Designing a small helical binder for the flagellar export chaperone FliS

The site on this FliS, from Sphingomonadaceae, poses a problem of mixed chemistry. Its helices display greasy leucines and methionines close beside charged glutamates and arginine, so a binder has to cover hydrocarbon without stranding charges away from water. The structures and effects on binding described here come from a structure prediction model and are presumably sensible estimates, but none has been measured.

Target sequence: MTFPCRNHRTTRRRNFVKASQATKTGPHGRVAGLLEELSETLGLIIESARRGEDLHIFQYKASARDILVGLDRELNFELAGDLSQTLRVMYNEAAKRIQLDGNEAYVERIESAREMILEIEKAWTEIVSFN

Starting binder: MKKEEIEKELEKIIIRIALVKAAIKIIKKFEEGDLEEQLYDLEELLKILIEKAEEIMREMEEAEEQ

Structure prediction before any mutation:
């Protein structure tokens, strides 16, 4: 079970597009930016866990928690409609998987959380350019 | 010209379609019990959203044929 977590999304061009979306397109752009940041942060947790870098894991988990709070704050009926509760459940499940630690399946659990976030990110960002 | 308002409504529906598809995929792959009870409702919602999107797209095509 491998995720495509190599650094293609961290290029200077992609960072520019992400920042532009987050500042210029309002709530939709903020959600897209937060999802992208979360998926990148989860990738960093995975890499840090593989290297045994516990301080980095702690720092990245704190960042992921802050991003999830931001995503929860952006839940409103106007963007997601009647799907706001479903999104909240998915965000809460990702948060639970990120917080649990101390077992041999930790990397797999973080990878599964990242996969959930990537599916939501894909859905959110692919539609922005329709029409 | 109200094409811009119609286009915005279509964009919202397409976003919801994508989110419902993602939710269905996540439920089936990860077998999340809290969400499994919603699977039937999500698949029904998907049908409704697709039908509405198709209706709006037909209205836009008719407006462009003037």
């Amino acid at each position: 079970m491998t995720f495509p977590c190599r650094n293609h999304r961290t290029t200077r061009r992609r960072n520019f597009v992400k920042a532009s979306q987050a500042t210029k397109t309002g709530p939709h752009g903020r959600v897209a930016g937060l999802l992208e940041e979360l998926s990148e942060t989860l990738g960093l947790i995975i890499e840090s866990a593989r290297r045994g870098e516990d301080l980095h894991i702690f720092q990245y988990k704190a960042s992921a928690r802050d991003i999830l709070v931001g995503l929860d704050r952006e839940l409103n009926f106007e963007l997601a409609g009647d799907l706001s509760q479903t999104l909240r459940v998915m965000y809460n499940e990702a948060a639970k998987r990120i917080q649990l630690d101390g077992n041999e399946a930790y990397v797999e659990r973080i990878e599964s959380a990242r996969e959930m976030i990537l599916e939501i990110e894909k859905a959110w960002t692919e539609i922005v350019s329709f029409n | 010209m109200k094409k811009e308002e119609i286009e915005k409504e279509l964009e919202k529906i397409i976003i919801r379609i994508a989110l419902v598809k993602a939710a269905i995929k996540i439920i089936k792959k990860f077998e999340e019990g809290d969400l499994e009870e919603q699977l039937y409702d999500l698949e029904e919602l998907l049908k409704i959203l697709i039908e509405k999107a198709e209706e709006i797209m037909r209205e836009m095509e008719e407006a462009e044929e003037q």

The binder has two helices joined by a loop. Its first helix makes most of the contact, running from the target's His28 and Trp124, past Leu83 and Met90, to Ser112 and Arg97. Each trial alters the running best, which at first is this starting design.

Trial 1. What happens when D34N removes a negative charge from the binder's loop? Prediction: the change is neutral, and the running best stays. Asp34 has no stable contact with the target, and Asn34 only grazes the target's Glu93. The position probably lies too far toward the edge for its charge to matter.

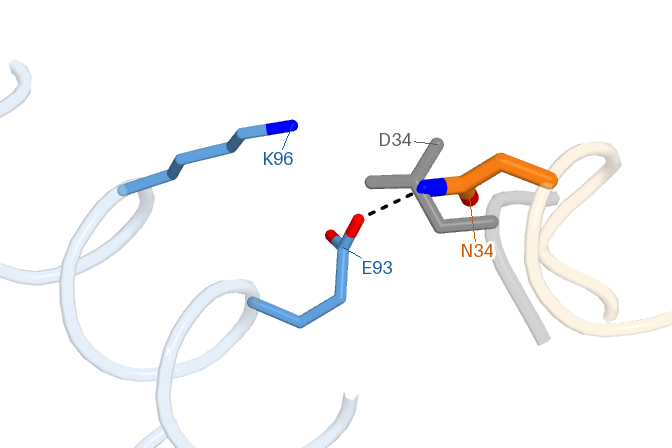
D34N near target Glu93 and Lys96, with the old binder laid onto the new pose; in the close-ups the old side chain is gray, the new one orange and the target's residues blue. Throughout, dashed lines are the polar contacts of just the one model drawn; the text follows the consensus of the predictions, so the two can differ.

Trial 2. How does E32D, which shortens an acidic side chain in the loop, fare? Prediction: the variant is about as likely to bind, by the model, and is not kept. Asp32 retains the salt bridge to the target's Arg97 and stays near the like-charged Glu93, though it no longer rests against it. Binder Leu42 picks up a contact with target Thr86. Either acid seems able to supply the charge pairing.

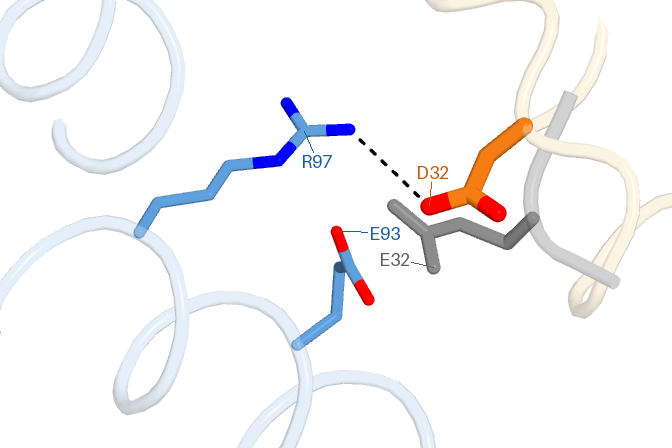
E32D with target Glu93 and Arg97.

Trial 3. What does R16K, a swap of positive residues in the first helix, do? Prediction: it makes no real difference to modelled binding, so Arg16 stays. Lys16 still leans on the target's Leu83 but loses the salt bridge to Asp82, while binder Met57 gains a contact with target Arg12. That salt bridge may be worth little, as is common for ion pairs exposed to water.

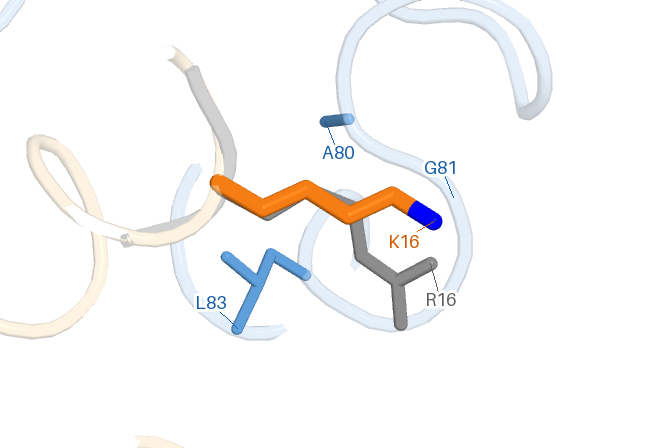
R16K with target Ala80, Gly81 and Leu83, the old binder laid onto the new pose.

Trial 4. What comes of L19F, which puts an aromatic ring midway along the first helix? Prediction: the variant is a poorer predicted binder and is dropped. Leu19 nestles among the target's Leu83, Leu87 and Trp124, whereas with Phe19 the model cannot place the binder reliably. Both residues are hydrophobic, so the likely trouble is shape: a broad, rigid ring may not fit where a branched leucine does.

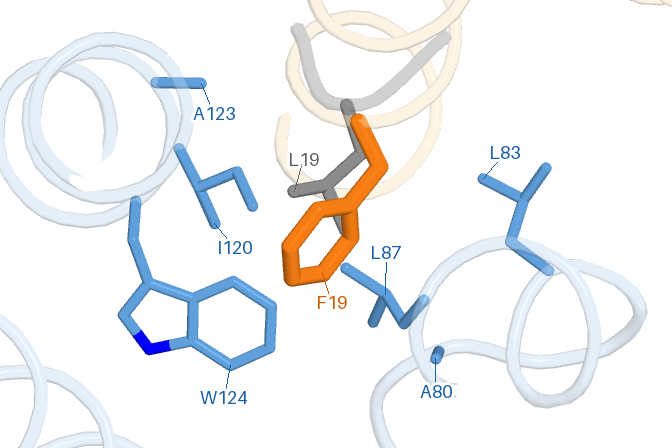
L19F laid onto the earlier design's pose, with target Leu83, Leu87, Ile120 and Trp124 among the residues drawn.

Trial 5. How does the binder respond to I14K, which trades a hydrophobic residue for a charged one early in the first helix? Prediction: the change is beneficial and enters the running best. Ile14 makes no lasting contact, but Lys14 lies against the target's Phe130. Lysine's long hydrocarbon stem can cover an aromatic ring while its charged tip stays in water, which plausibly suits this rim of the site.

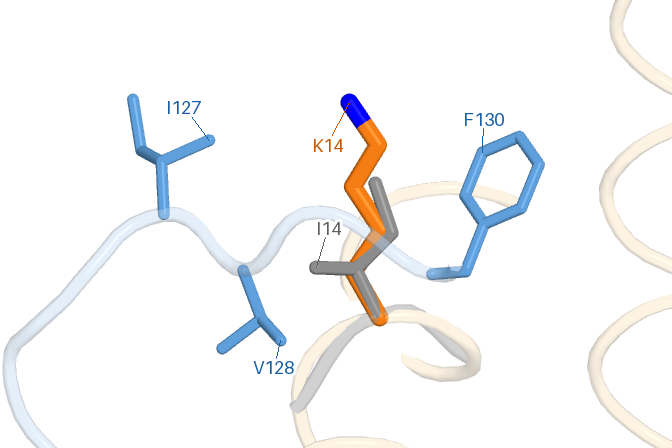
I14K with target Ile127, Val128 and Phe130.

Trial 6. What follows from K25R + F30K + L35R, spanning the end of the first helix and the loop? Prediction: the variant is far less likely to bind, by the model, and is discarded. Beforehand, Lys25 pairs with the target's Glu119, Phe30 covers its Ser112 and Met116, and Leu35 touches its Val89. Afterward no dependable binding arrangement emerges. Putting charges in place of two hydrophobic contacts is a plausible cause, though the changes cannot be judged separately.

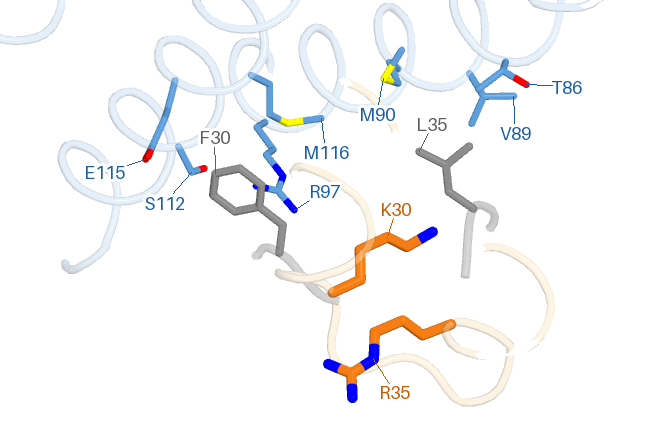
F30K and L35R laid onto the earlier design's pose, with target Val89, Met90, Arg97, Ser112 and Met116 among the residues drawn.

Trial 7. Where does Q38L, a polar-to-greasy change in the second helix, lead? Prediction: the variant binds more weakly in the model and is set aside. Gln38 forms a hydrogen bond with the target's Thr86, which Leu38 merely brushes. Leucine has no polar group to offer the threonine's hydroxyl, and a new backbone hydrogen bond from binder Phe30 to target Arg97 apparently does not compensate.

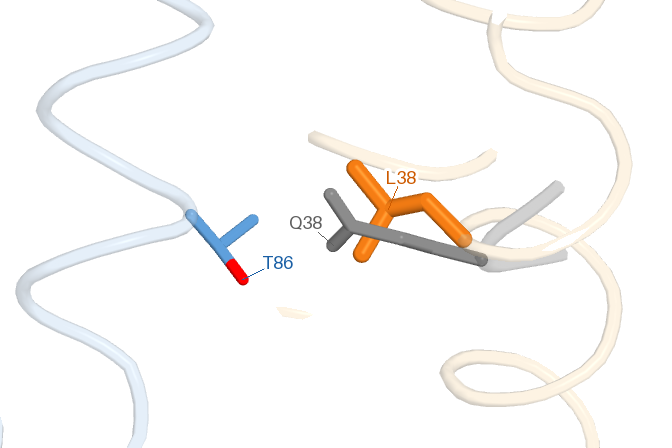
Q38L with target Thr86.

Trial 8. What is the effect of L42F, one turn farther along the second helix? Prediction: it is deleterious, and Leu42 stays. Leu42 hardly reaches the target's Leu83, while Phe42 presses against Thr86 and Val89 and the binder shifts. Binder Gln38 exchanges its hydrogen bond to Thr86 for a contact with Val89, and binder Ala18 and Val20 lose touch with target Ala123 and Leu83. The ring appears to gain its own contacts by levering the first helix out of place.

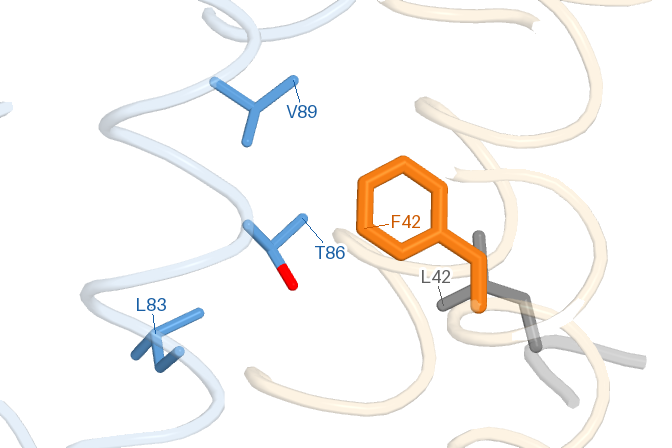
L42F with target Leu83, Thr86 and Val89.

Trial 9. How much does A22G, the removal of a methyl group from the first helix, matter? Prediction: the variant is a much poorer predicted binder and is not kept. Ala22 sits against the target's Glu119, and with Gly22 the model finds no convincing placement. Glycine both removes that contact and makes a helix less stable, and either effect could contribute.

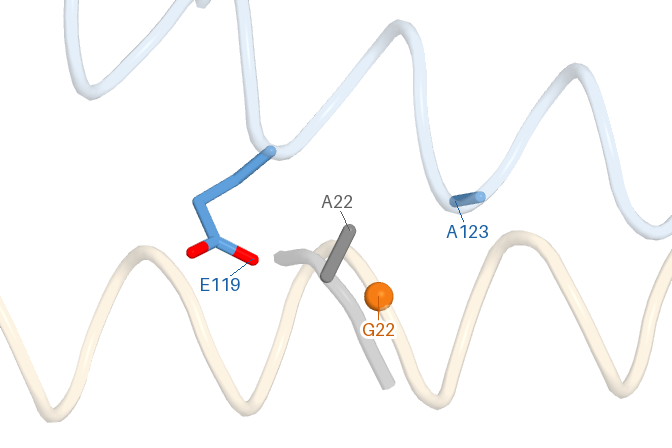
A22G with target Glu119 and Ala123.

Trial 10. What do K25R + E32H + L35M, in the first helix and the loop, do together? Prediction: they are deleterious, so the running best stands. Arg25 preserves the salt bridge to the target's Glu119, though without lysine's close packing. His32 gives up the acid's salt bridge to target Arg97, Met35 touches target Glu93 instead of Val89, and binder Gln38 loses its hydrogen bond to Thr86. The lost polar pairings may explain the decline, but no single change can be blamed.

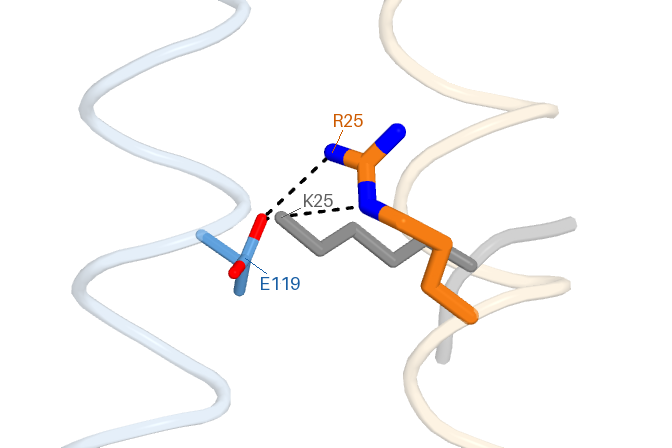
K25R with target Glu119.

Trial 11. How does K21F + Q38N + E54I, spread over both helices, turn out? Prediction: the variant binds far more weakly in the model and is dropped. Lys21 only skims the target's Val128, Glu54 has no regular partner on the target, and Gln38 bonds to Thr86. The variant has no trustworthy modelled position. Asparagine may be too short to reach Thr86, and replacing two charges with greasy groups may unsettle the binder, but the causes remain entangled.

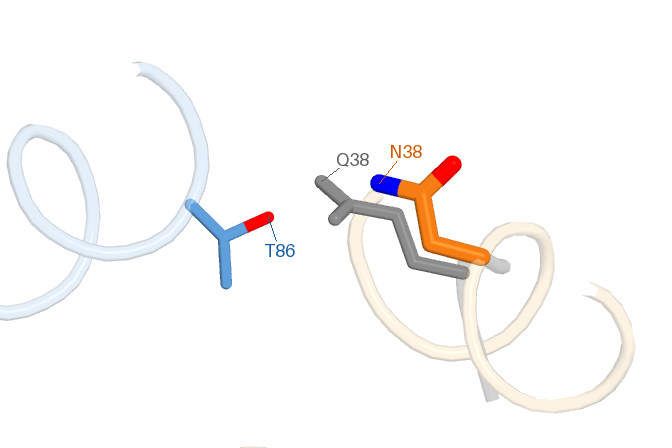
Q38N with target Thr86.

Trial 12. What results from L19F + F30Q + D34N, in the first helix and the loop? Prediction: binding becomes much less likely, by the model, and the running best is unchanged. Leu19 had met the target's Leu83 and Trp124, and Phe30 its Ser112 and Met116, but now the binder's placement is uncertain. On the starting design, L19F alone was deleterious and D34N neutral. Phe19 is therefore a suspect, and losing the ring at position 30 may add to the cost.

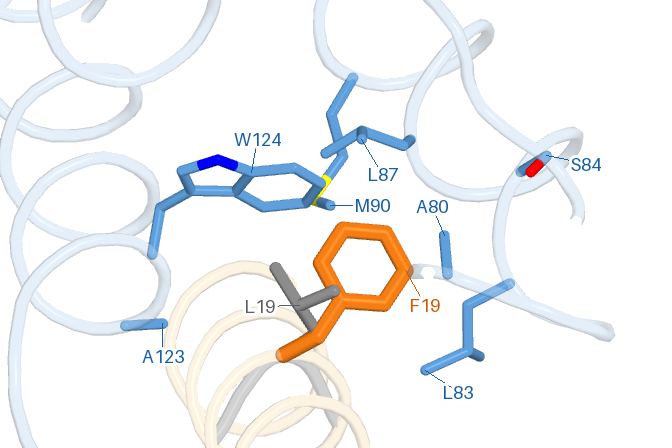
L19F laid onto the earlier design's pose, with target Leu83, Leu87, Met90 and Trp124 among the residues drawn.

Trial 13. What happens when A18V enlarges a small side chain in the first helix? Prediction: the variant binds much more tightly in the model and becomes the running best. Ala18 touches only the target's Ala123, while Val18 also reaches Glu126, Ile127 and Phe130. Nearby, binder Ile15 gains contact with Phe130, and binder Leu19 with Ile127. Valine's branch seems to fill a space that alanine left empty, joining these residues into a continuous hydrophobic patch.

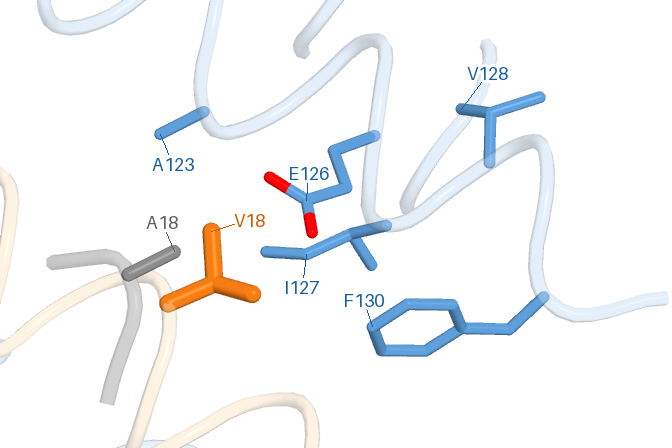
A18V with target Ala123, Glu126, Ile127, Val128 and Phe130.

Trial 14. What about A23F + F30H in the first helix, together with I50K in the second? Prediction: the combination is beneficial, and all three changes are carried forward. Ala23 scarcely meets the target's Thr86 and Met90, but Phe23 settles against both and against Leu83 and Leu87. His30 gives up phenylalanine's contact with target Glu115, keeps those with Ser112 and Met116, and adds a hydrogen bond to Ser112. Position 50 stays clear of the target, and binder Ile15 gains contact with target Leu79. A filled hollow and a ring able to hydrogen bond are both plausible gains, though neither is tested alone.

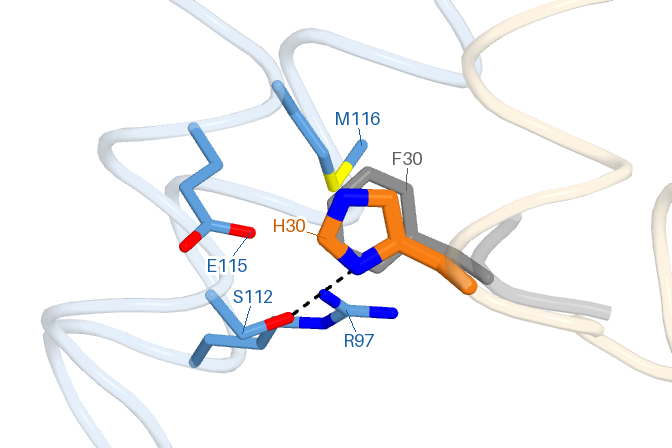
F30H with target Arg97, Ser112, Glu115 and Met116.

Trial 15. What does V20K, which adds a positive charge to the first helix, bring? Prediction: it is strongly deleterious, and Val20 stays. Like valine, Lys20 touches the target's Leu83. However, binder Arg16 loses its hydrogen bond to the backbone of target Leu79 and its contact with Ala80, and binder His30 switches its hydrogen bond from Ser112 to Arg97. A long, charged side chain here may disturb how the whole helix sits.

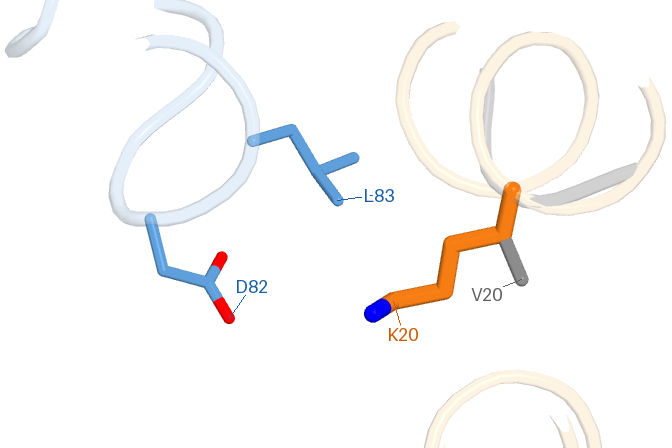
V20K with target Asp82 and Leu83.

Trial 16. How do E11R + R16I + V20K, all along the first helix, fare together? Prediction: the variant is a far poorer predicted binder and is not kept. Arg11 makes a hydrogen bond to the target's Asn131, which Glu11 barely reached. Lys20 forms a salt bridge with target Asp82 while still touching Leu83, and binder Ile27 meets target Met90. But Ile16 lacks arginine's bond to the Leu79 backbone and only grazes Leu79 and Leu83, and His30 again leaves its Ser112 bond for Arg97. Since V20K alone was strongly deleterious, it may account for much of this result despite the new polar contacts.

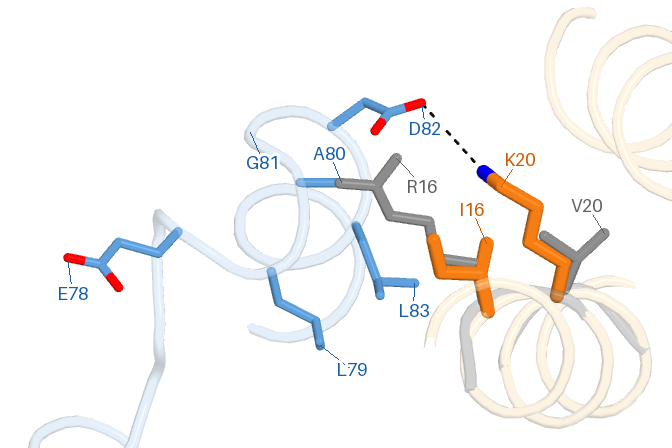
R16I and V20K with target residues Glu78 through Leu83.

The overall best is the design from trial 14, carrying I14K + A18V + A23F + F30H + I50K. It is predicted to bind far more tightly than the start, and the model is confident of its interface.

Final binder: MKKEEIEKELEKIKIRIVLVKAFIKIIKKHEEGDLEEQLYDLEELLKILKEKAEEIMREMEEAEEQ

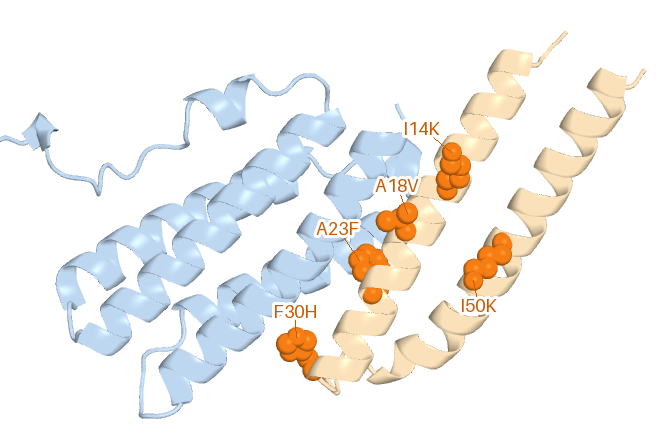
The whole final complex, with the target pale blue, the binder pale orange and the side chains that differ from the start as orange spheres.

The predictions favor a binder whose first helix presents a hydrophobic face sized position by position. They favor valine at 18 against the target's Ala123, Ile127 and Phe130, leucine at 19 against Leu83 and Trp124, valine at 20 on Leu83, and alanine at 22. The best design also has phenylalanine at 23 over Leu87 and Met90, with Ile15 and Ile26 extending the face, although those two were never varied.

Around this face, the predictions favor side chains that combine packing with polarity: lysine at 14 on the target's Phe130, arginine or perhaps lysine at 16, and a ring at 30, with histidine able to bond to Ser112. Binder Lys25 and Lys29 pair with target Glu119 and Glu115, and either acid at 32 can pair with Arg97. Glutamine is favored over leucine at 38, near target Thr86. The predictions argue against phenylalanine at 19 or 42, glycine at 22 and lysine at 20, and against new contacts that come at the expense of the first helix's fit.